Designing a minibinder against a DUF732 protein

How can a small helical protein cover a surface that mixes greasy side chains with polar and charged ones? Burying nonpolar atoms is generally favorable, but polar groups stripped of water need new partners. That is the problem at this site on a DUF732 domain-containing protein from Streptacidiphilus pinicola. All structures and binding outcomes here are computed, not measured.

Target: MVSSASESADSRFLAQLRAVGAIPQSETQRFSPKESSDAQLLAIGHEACAYLQGHKPADVLGLLQKTGWSTHDSTVVILAAAQPDALCPGQTKAVEAWIHAATGS

Starting binder, 77 residues: MKEELKIYEEIIENGVAIYLLRGGKVDKKTLKKAVEKLAKGLNKELWEIYKNNPEFRKEAEEIFDEAFKFYEEHQKQ

Computed backbone of the complex, before any changes:
Amino acid sequence: MVSSASESADSRFLAQLRAVGAIPQSETQRFSPKESSDAQLLAIGHEACAYLQGHKPADVLGLLQKTGWSTHDSTVVILAAAQPDALCPGQTKAVEAWIHAATGS
Amino acid sequence: MKEELKIYEEIIENGVAIYLLRGGKVDKKTLKKAVEKLAKGLNKELWEIYKNNPEFRKEAEEIFDEAFKFYEEHQKQ
Repeated sequence: MVSSASESADSRFLAQLRAVGAIPQSETQRFSPKESSDAQLLAIGHEACAYLQGHKPADVLGLLQKTGWSTHDSTVVILAAAQPDALCPGQTKAVEAWIHAATGS
Repeated sequence: MKEELKIYEEIIENGVAIYLLRGGKVDKKTLKKAVEKLAKGLNKELWEIYKNNPEFRKEAEEIFDEAFKFYEEHQKQ
């Protein structure tokens, strides 16, 4: 398979979500292949990136929740999408600041 | 009480997922405090139960301990 920058970013985003989906968890998370296809995960990741261009991360969390994603899943999508090598690396600093404020570290 | 524990478990899972994605090493005390801060910010009623109900807290801490073991295993890989 021939790699491209876009394909590599998509693959890293998907790999991060699938890794979270492998954590022994309650049945509420949607990151396993049985719950969501790659296309569905990429779509919500790009939606998160689009929202981040005009909204603070906490407000994007609320927007994703309105479309039916849990607090857990919405948080993970936002953080994974904004990783330096993923869908929207331009949002990394804003999302890291938000997570630092939410966790205290 | 059983529903509240499921909600707290999701918050624990959220905290573990956050730190796995961010990388770096964090000790058990730091991750537990992060989870507690997340819970306080996300669900005030649940946080009051956690603070005021020792039986709930014991069960939540057992769930956290198992989640931290998973976190440690993935930090070493």

Each design mutates the reference, the best binder so far, and is compared with it. Target residues are labelled as such; all others are the binder's.

Q: In helix 1, Glu10 grazes target Ser70 and His72, Tyr19 hydrogen-bonds to target Thr103 and Ser105, and Leu20 meets target Ile23. What do Glu10Ser, Tyr19Leu and Leu20Ser do together?

A: Predicted affinity decreases sharply, and the binder cannot be placed reliably. Losing the tyrosine hydroxyl or the nonpolar contact at position 20 may contribute.

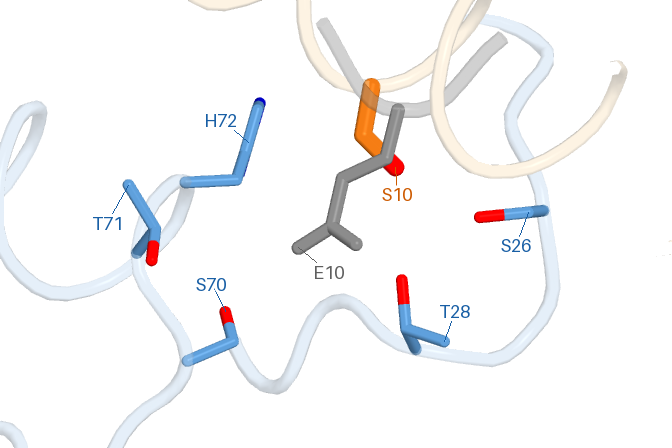
Glu10Ser overlaid on the earlier pose, with the old side chain gray, the new orange, and target residues including Ser70 and His72 blue. These views use one predicted model apiece and draw its polar contacts as dashes; the discussion ignores those that don't recur across predictions.

Q: Ala67, in helix 4, has no consistent target contact. How does Ala67Ile fare?

A: It is expected to be a much weaker binder, with no dependable placement. The branched side chain may not fit here.

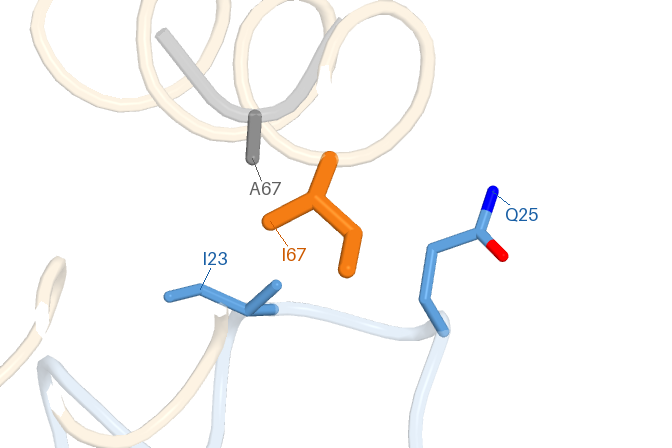
Ala67Ile beside target Ile23 and Gln25.

Q: Lys37, in helix 2, lies against target Ala102, Thr103 and Gly104. What follows from Lys37Ile?

A: Predicted affinity decreases greatly, and the binding geometry becomes uncertain. Isoleucine, branched near the backbone, may follow this target helix end poorly.

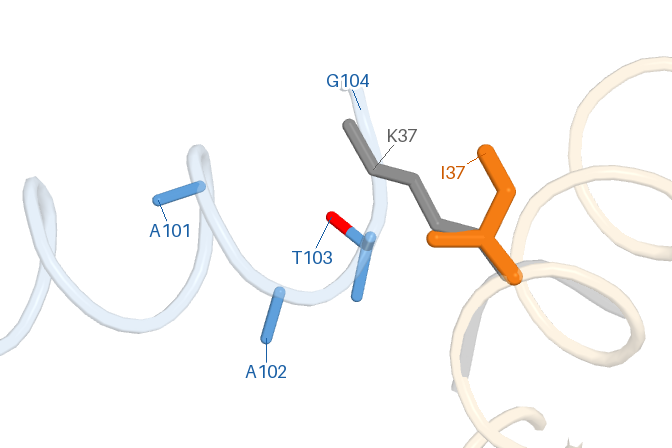
Lys37Ile overlaid on the earlier pose, near target Ala102, Thr103 and Gly104.

Q: Glu13, in helix 1, touches target Gln25 and hydrogen-bonds to target Ser26. What about Glu13Ala?

A: Predicted affinity increases greatly, making this the reference. Alanine still touches both loop residues, Asn14 gains a backbone hydrogen bond to target His72, and Ala67 reaches target Gln25. Removing a bulky charge probably lets the binder settle closer.

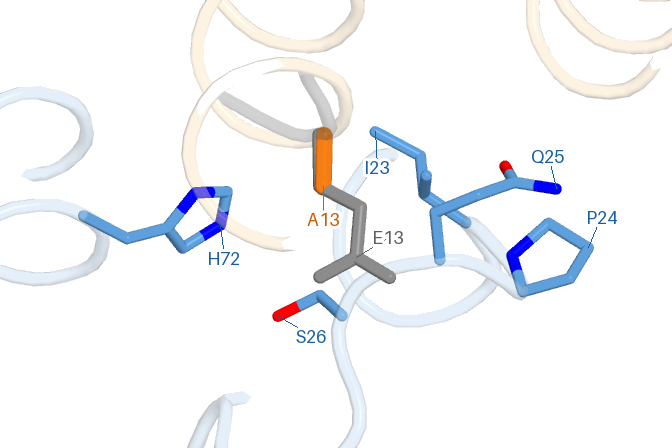
Glu13Ala beside target Gln25, Ser26 and His72.

Q: Arg22, in helix 1, forms a salt bridge with target Glu96, touches target Ile99 and hydrogen-bonds to the backbone of target Ser105. What does Arg22Leu do?

A: The design is expected to be a weaker binder. Leucine contacts target Leu79 and Glu96, apparently too little to replace arginine's polar bonds.

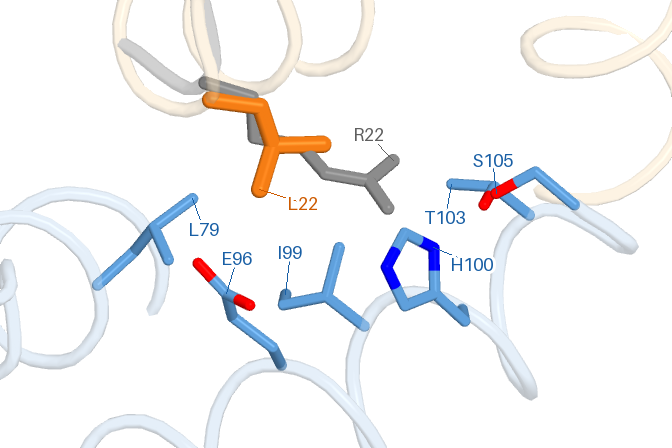
Arg22Leu among target Leu79, Glu96 and Ile99.

Q: Ala67 now rests against target Gln25. How does Ala67Ser compare?

A: Predicted affinity decreases steeply, leaving no trustworthy complex. Since isoleucine also fared badly, this position may need something both small and nonpolar.

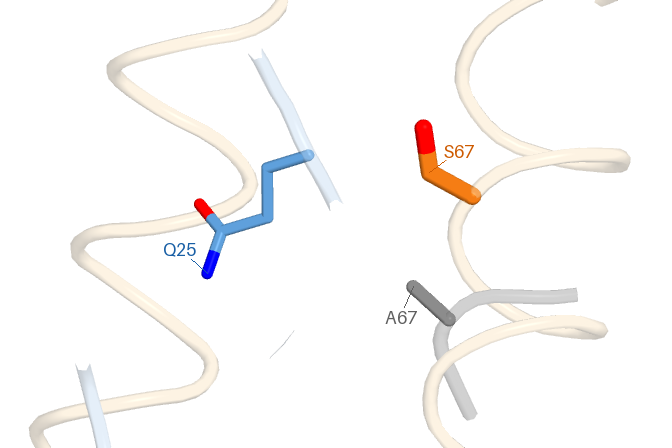
Ala67Ser beside target Gln25.

Q: Arg22 engages target Glu96, Ile99 and Ser105. What happens with Arg22Gln?

A: Predicted affinity decreases. Glutamine only brushes target Leu79 and Ile99, and Tyr19 loses target Thr103. As with leucine, the missing salt bridge is a plausible cause.

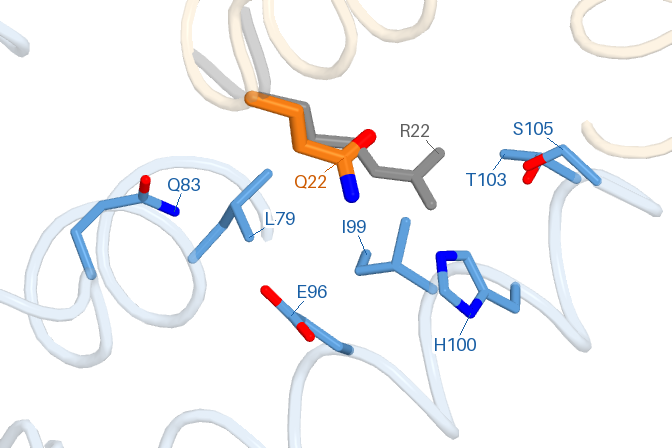
Arg22Gln among target Leu79, Glu96 and Ile99.

Q: Leu21, in helix 1, nestles among target Gln16, Val20, Val76, Leu79 and Ala80. What does Leu21Phe bring?

A: A much weaker binder is expected. Phenylalanine keeps those neighbors, but Tyr19 loses target Thr103 and Arg22 loses target Ile99. The larger ring may lever the helix outward.

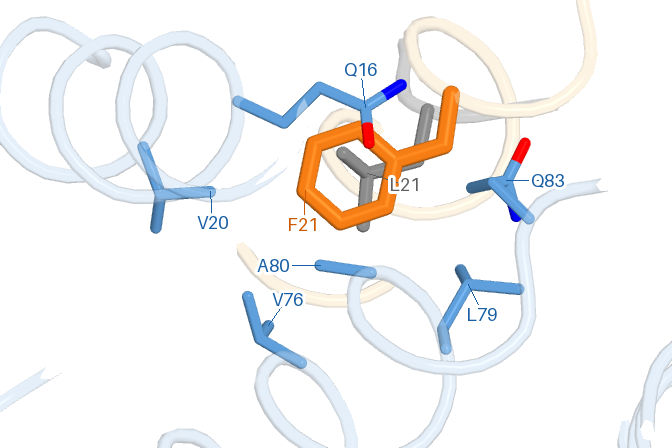
Leu21Phe among target Val20, Val76 and Leu79.

Q: Ala17, in helix 1, touches target Val20, Arg22 pairs with target Glu96, and Lys37 hydrogen-bonds to the backbone of target Ala101. What about Ala17Ile, Arg22Thr and Lys37Asn together?

A: Predicted affinity decreases sharply, with no reliable placement. Crowding at position 17 and lost polar bonds are possible causes that cannot be separated.

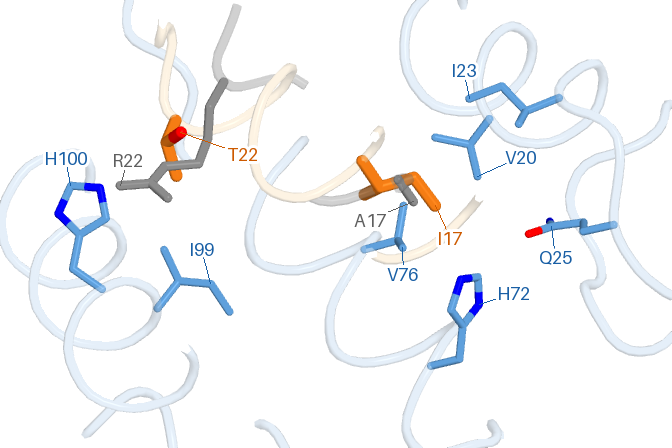
Ala17Ile and Arg22Thr near target Val20 and Ile99.

Q: Ala34, in helix 2, sits against target Thr103. How does Ala34Arg fare?

A: It is expected to be a far weaker binder. Arginine reaches target Thr103 and Ser105, but Ile18 loses target Thr75 and Tyr19 loses target Thr103, suggesting that its bulk displaces neighbors.

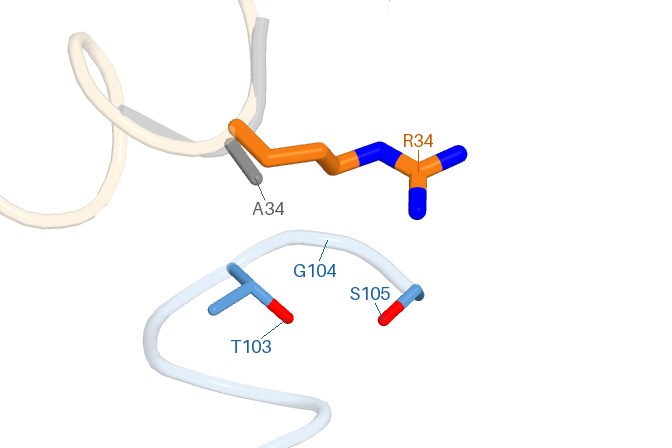
Ala34Arg beside target Thr103 and Ser105.

Q: Thr30, in helix 2, skims target Ser105. What does Thr30Trp do?

A: Predicted affinity decreases greatly, and no clear binding arrangement emerges. The faint original contact does not explain this.

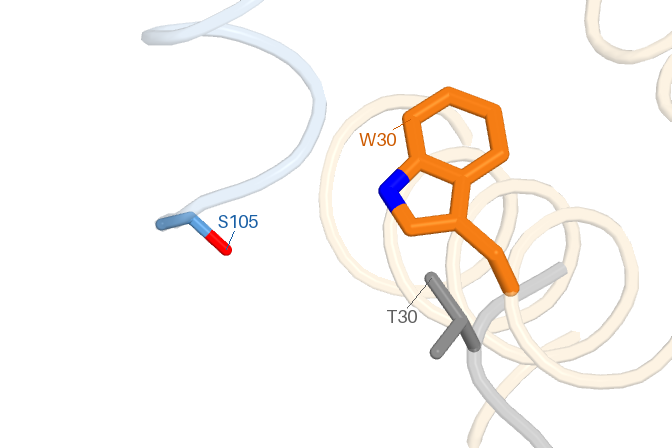
Thr30Trp near target Ser105.

Q: Leu21 occupies the pocket around target Val20, Val76 and Leu79. What follows from Leu21Ile?

A: The design is expected to be a stronger binder and becomes the reference. Ile21 keeps the pocket contacts, adds target Gln83 and makes a backbone hydrogen bond to target Gln16. These side chains are isomers, so shape is the likely reason.

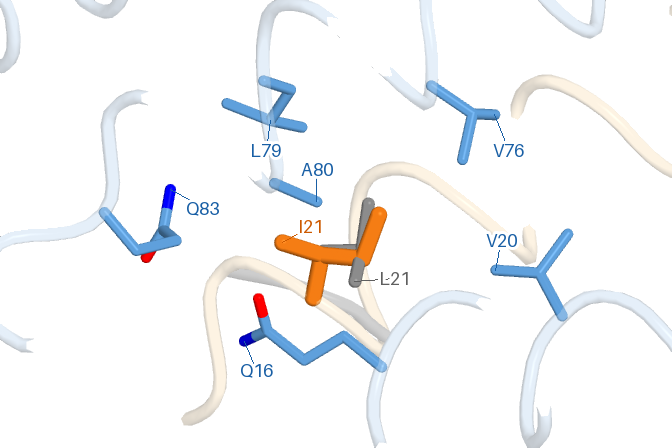
Leu21Ile among target Gln16, Val20, Leu79 and Gln83.

Q: Asn14, in helix 1, touches target His72, Arg22 pairs with target Glu96, and Leu42, in helix 2, grazes target Thr71. What do Asn14Thr, Arg22Leu and Leu42Gln do together?

A: Predicted affinity increases, and all three enter the reference. Thr14 hydrogen-bonds to target His72 and touches target Thr75, Leu22 meets target Leu79 and Glu96, and Gln42 rests on target Thr71. Arg22Leu alone was unfavorable earlier, so its companions may outweigh a cost.

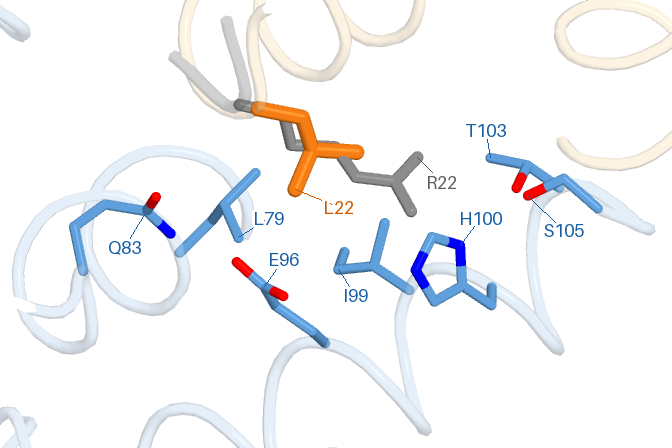
Arg22Leu near target Leu79, Gln83 and Glu96.

Q: Ala13 touches target Gln25 and Ser26, Ala34 meets target Thr103, and Phe70, in helix 4, covers target Ala22, Ile23 and Pro24. What about Ala13Ile, Ala34Ile and Phe70His?

A: A much weaker binder is expected. Ile13 contacts target Ile23, Gln25 and His72, Ile34 keeps its partner, and His70 retains only target Pro24. Added bulk or reduced nonpolar cover could be responsible.

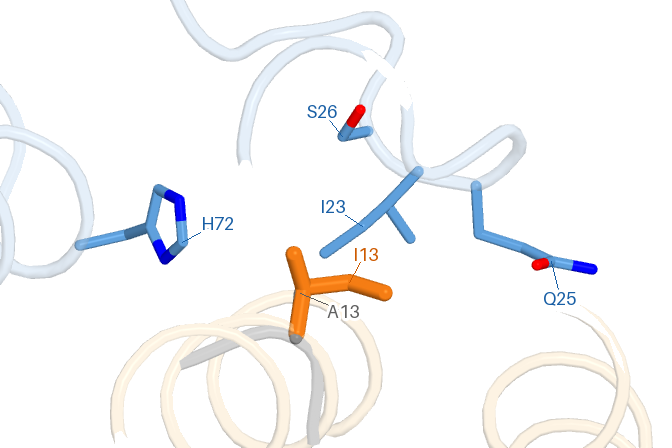
Ala13Ile among target Ile23, Gln25 and His72.

Q: Ile21 fills its pocket, Leu22 touches target Leu79 and Glu96, and Lys37 lies along target Thr103 and Gly104. How do Ile21Glu, Leu22Pro and Lys37Arg fare together?

A: Predicted affinity decreases steeply, without a credible docking. A buried charge and a helix-disrupting proline are both plausible causes.

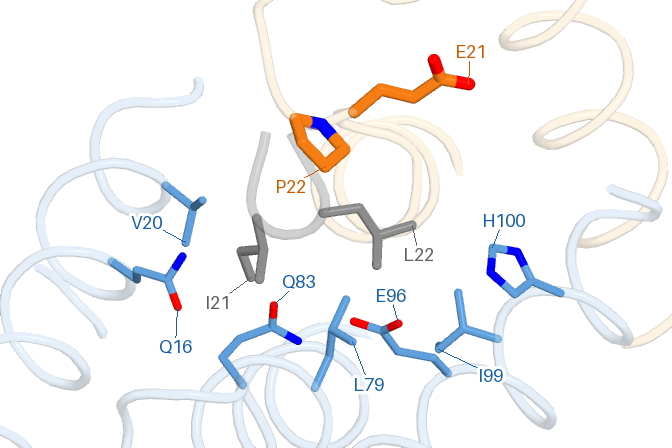
Ile21Glu and Leu22Pro overlaid on the earlier pose, near target Val20, Leu79 and Glu96.

Q: Lys37 contacts target Thr103 and Gly104. What does Lys37Phe do?

A: Predicted affinity is essentially unchanged, and the reference keeps lysine. Phenylalanine touches the same residues, so charge seems dispensable here. Isoleucine's earlier result may reflect its branching or the different reference.

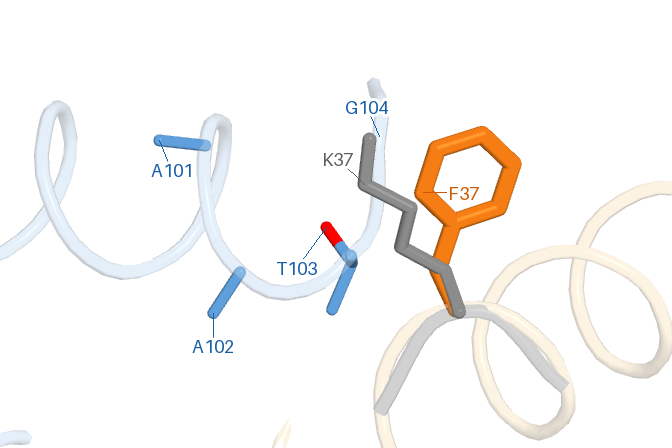
Lys37Phe beside target Thr103 and Gly104.

Q: Ile18, in helix 1, contacts target Leu79 and Ile99, Leu22 meets target Leu79 and Glu96, and Leu38, in helix 2, touches target Ala102 and Thr103. What follows from Ile18Val, Leu22Ala and Leu38Ala?

A: The design is expected to be a far weaker binder. Val18 keeps its partners, Ala22 retains only target Leu79, and Ala38 scarcely reaches target Ala102. Together, the shorter side chains probably leave gaps.

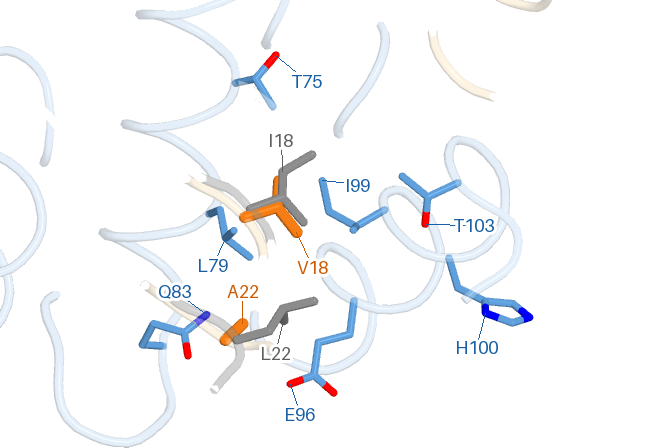
Ile18Val and Leu22Ala near target Leu79, Glu96 and Ile99.

Q: Thr14 hydrogen-bonds to target His72 and touches target Thr75. How does Thr14Ala compare?

A: Predicted affinity decreases greatly. Alanine touches the histidine without hydrogen-bonding and misses target Thr75. Glu10 gains bonds to the backbone of target Glu27 and Thr28, which apparently cannot replace threonine's interactions.

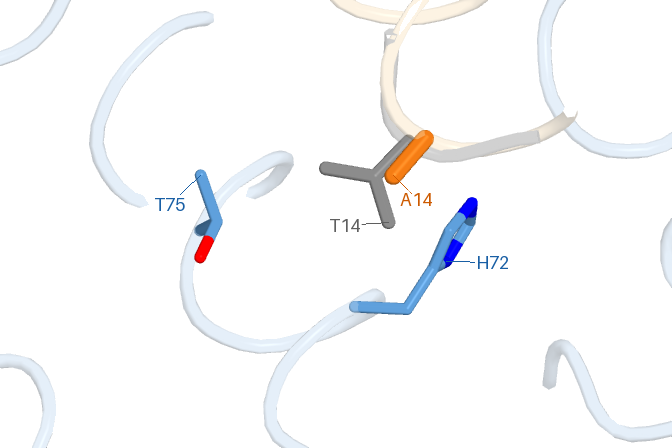
Thr14Ala beside target His72 and Thr75.

Q: Gln42 rests on target Thr71. What happens with Gln42Arg?

A: Predicted affinity stays about level, so glutamine remains. Arginine keeps that contact and adds a hydrogen bond to target Thr75, perhaps offset by the cost of immobilizing a long side chain.

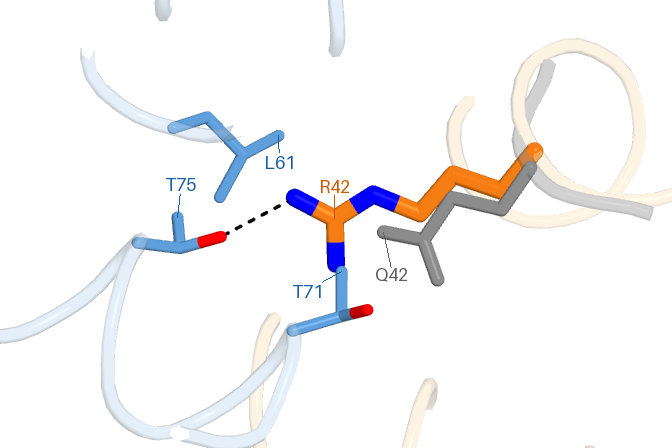
Gln42Arg beside target Thr71 and Thr75.

The best design carries Glu13Ala, Asn14Thr, Leu21Ile, Arg22Leu and Leu42Gln. It is expected to be a much stronger binder than the start, and its interface is confidently modelled.

Final binder: MKEELKIYEEIIATGVAIYLILGGKVDKKTLKKAVEKLAKGQNKELWEIYKNNPEFRKEAEEIFDEAFKFYEEHQKQ

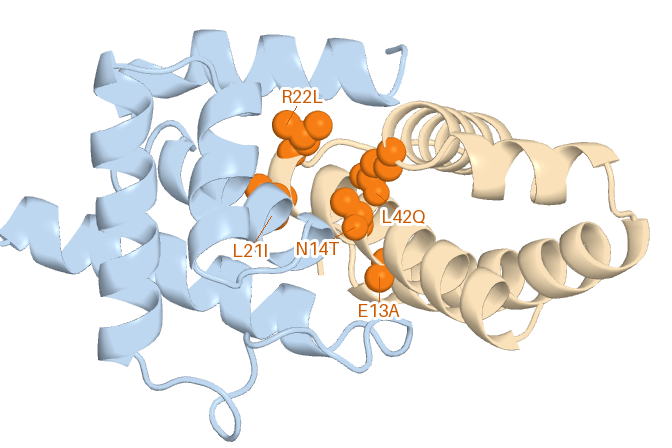
The final complex, with the target pale blue, the binder pale orange and the mutated side chains as orange spheres.

The predictions favor an interface carried by binder helix 1: a small alanine at 13 against target Gln25 and Ser26, a hydrogen-bonding threonine at 14 for target His72, and isoleucine at 21 in the largely nonpolar pocket. Ala34 and Ala67 appear best left small. Ala17, Ile18, Leu20, Leu38 and Phe70 supply nonpolar contacts, though they were only mutated in combinations. At 22, arginine is favored in single comparisons, while leucine serves alongside Thr14 and Gln42. Position 37 accepts lysine or phenylalanine, and 42 glutamine or arginine.

The predictions disfavor glutamate at 13, alanine at 14, phenylalanine at 21, tryptophan at 30, arginine at 34, isoleucine at 37, serine or isoleucine at 67, and shortening several nonpolar side chains at once. Overall, they favor a close fit over extra bulk.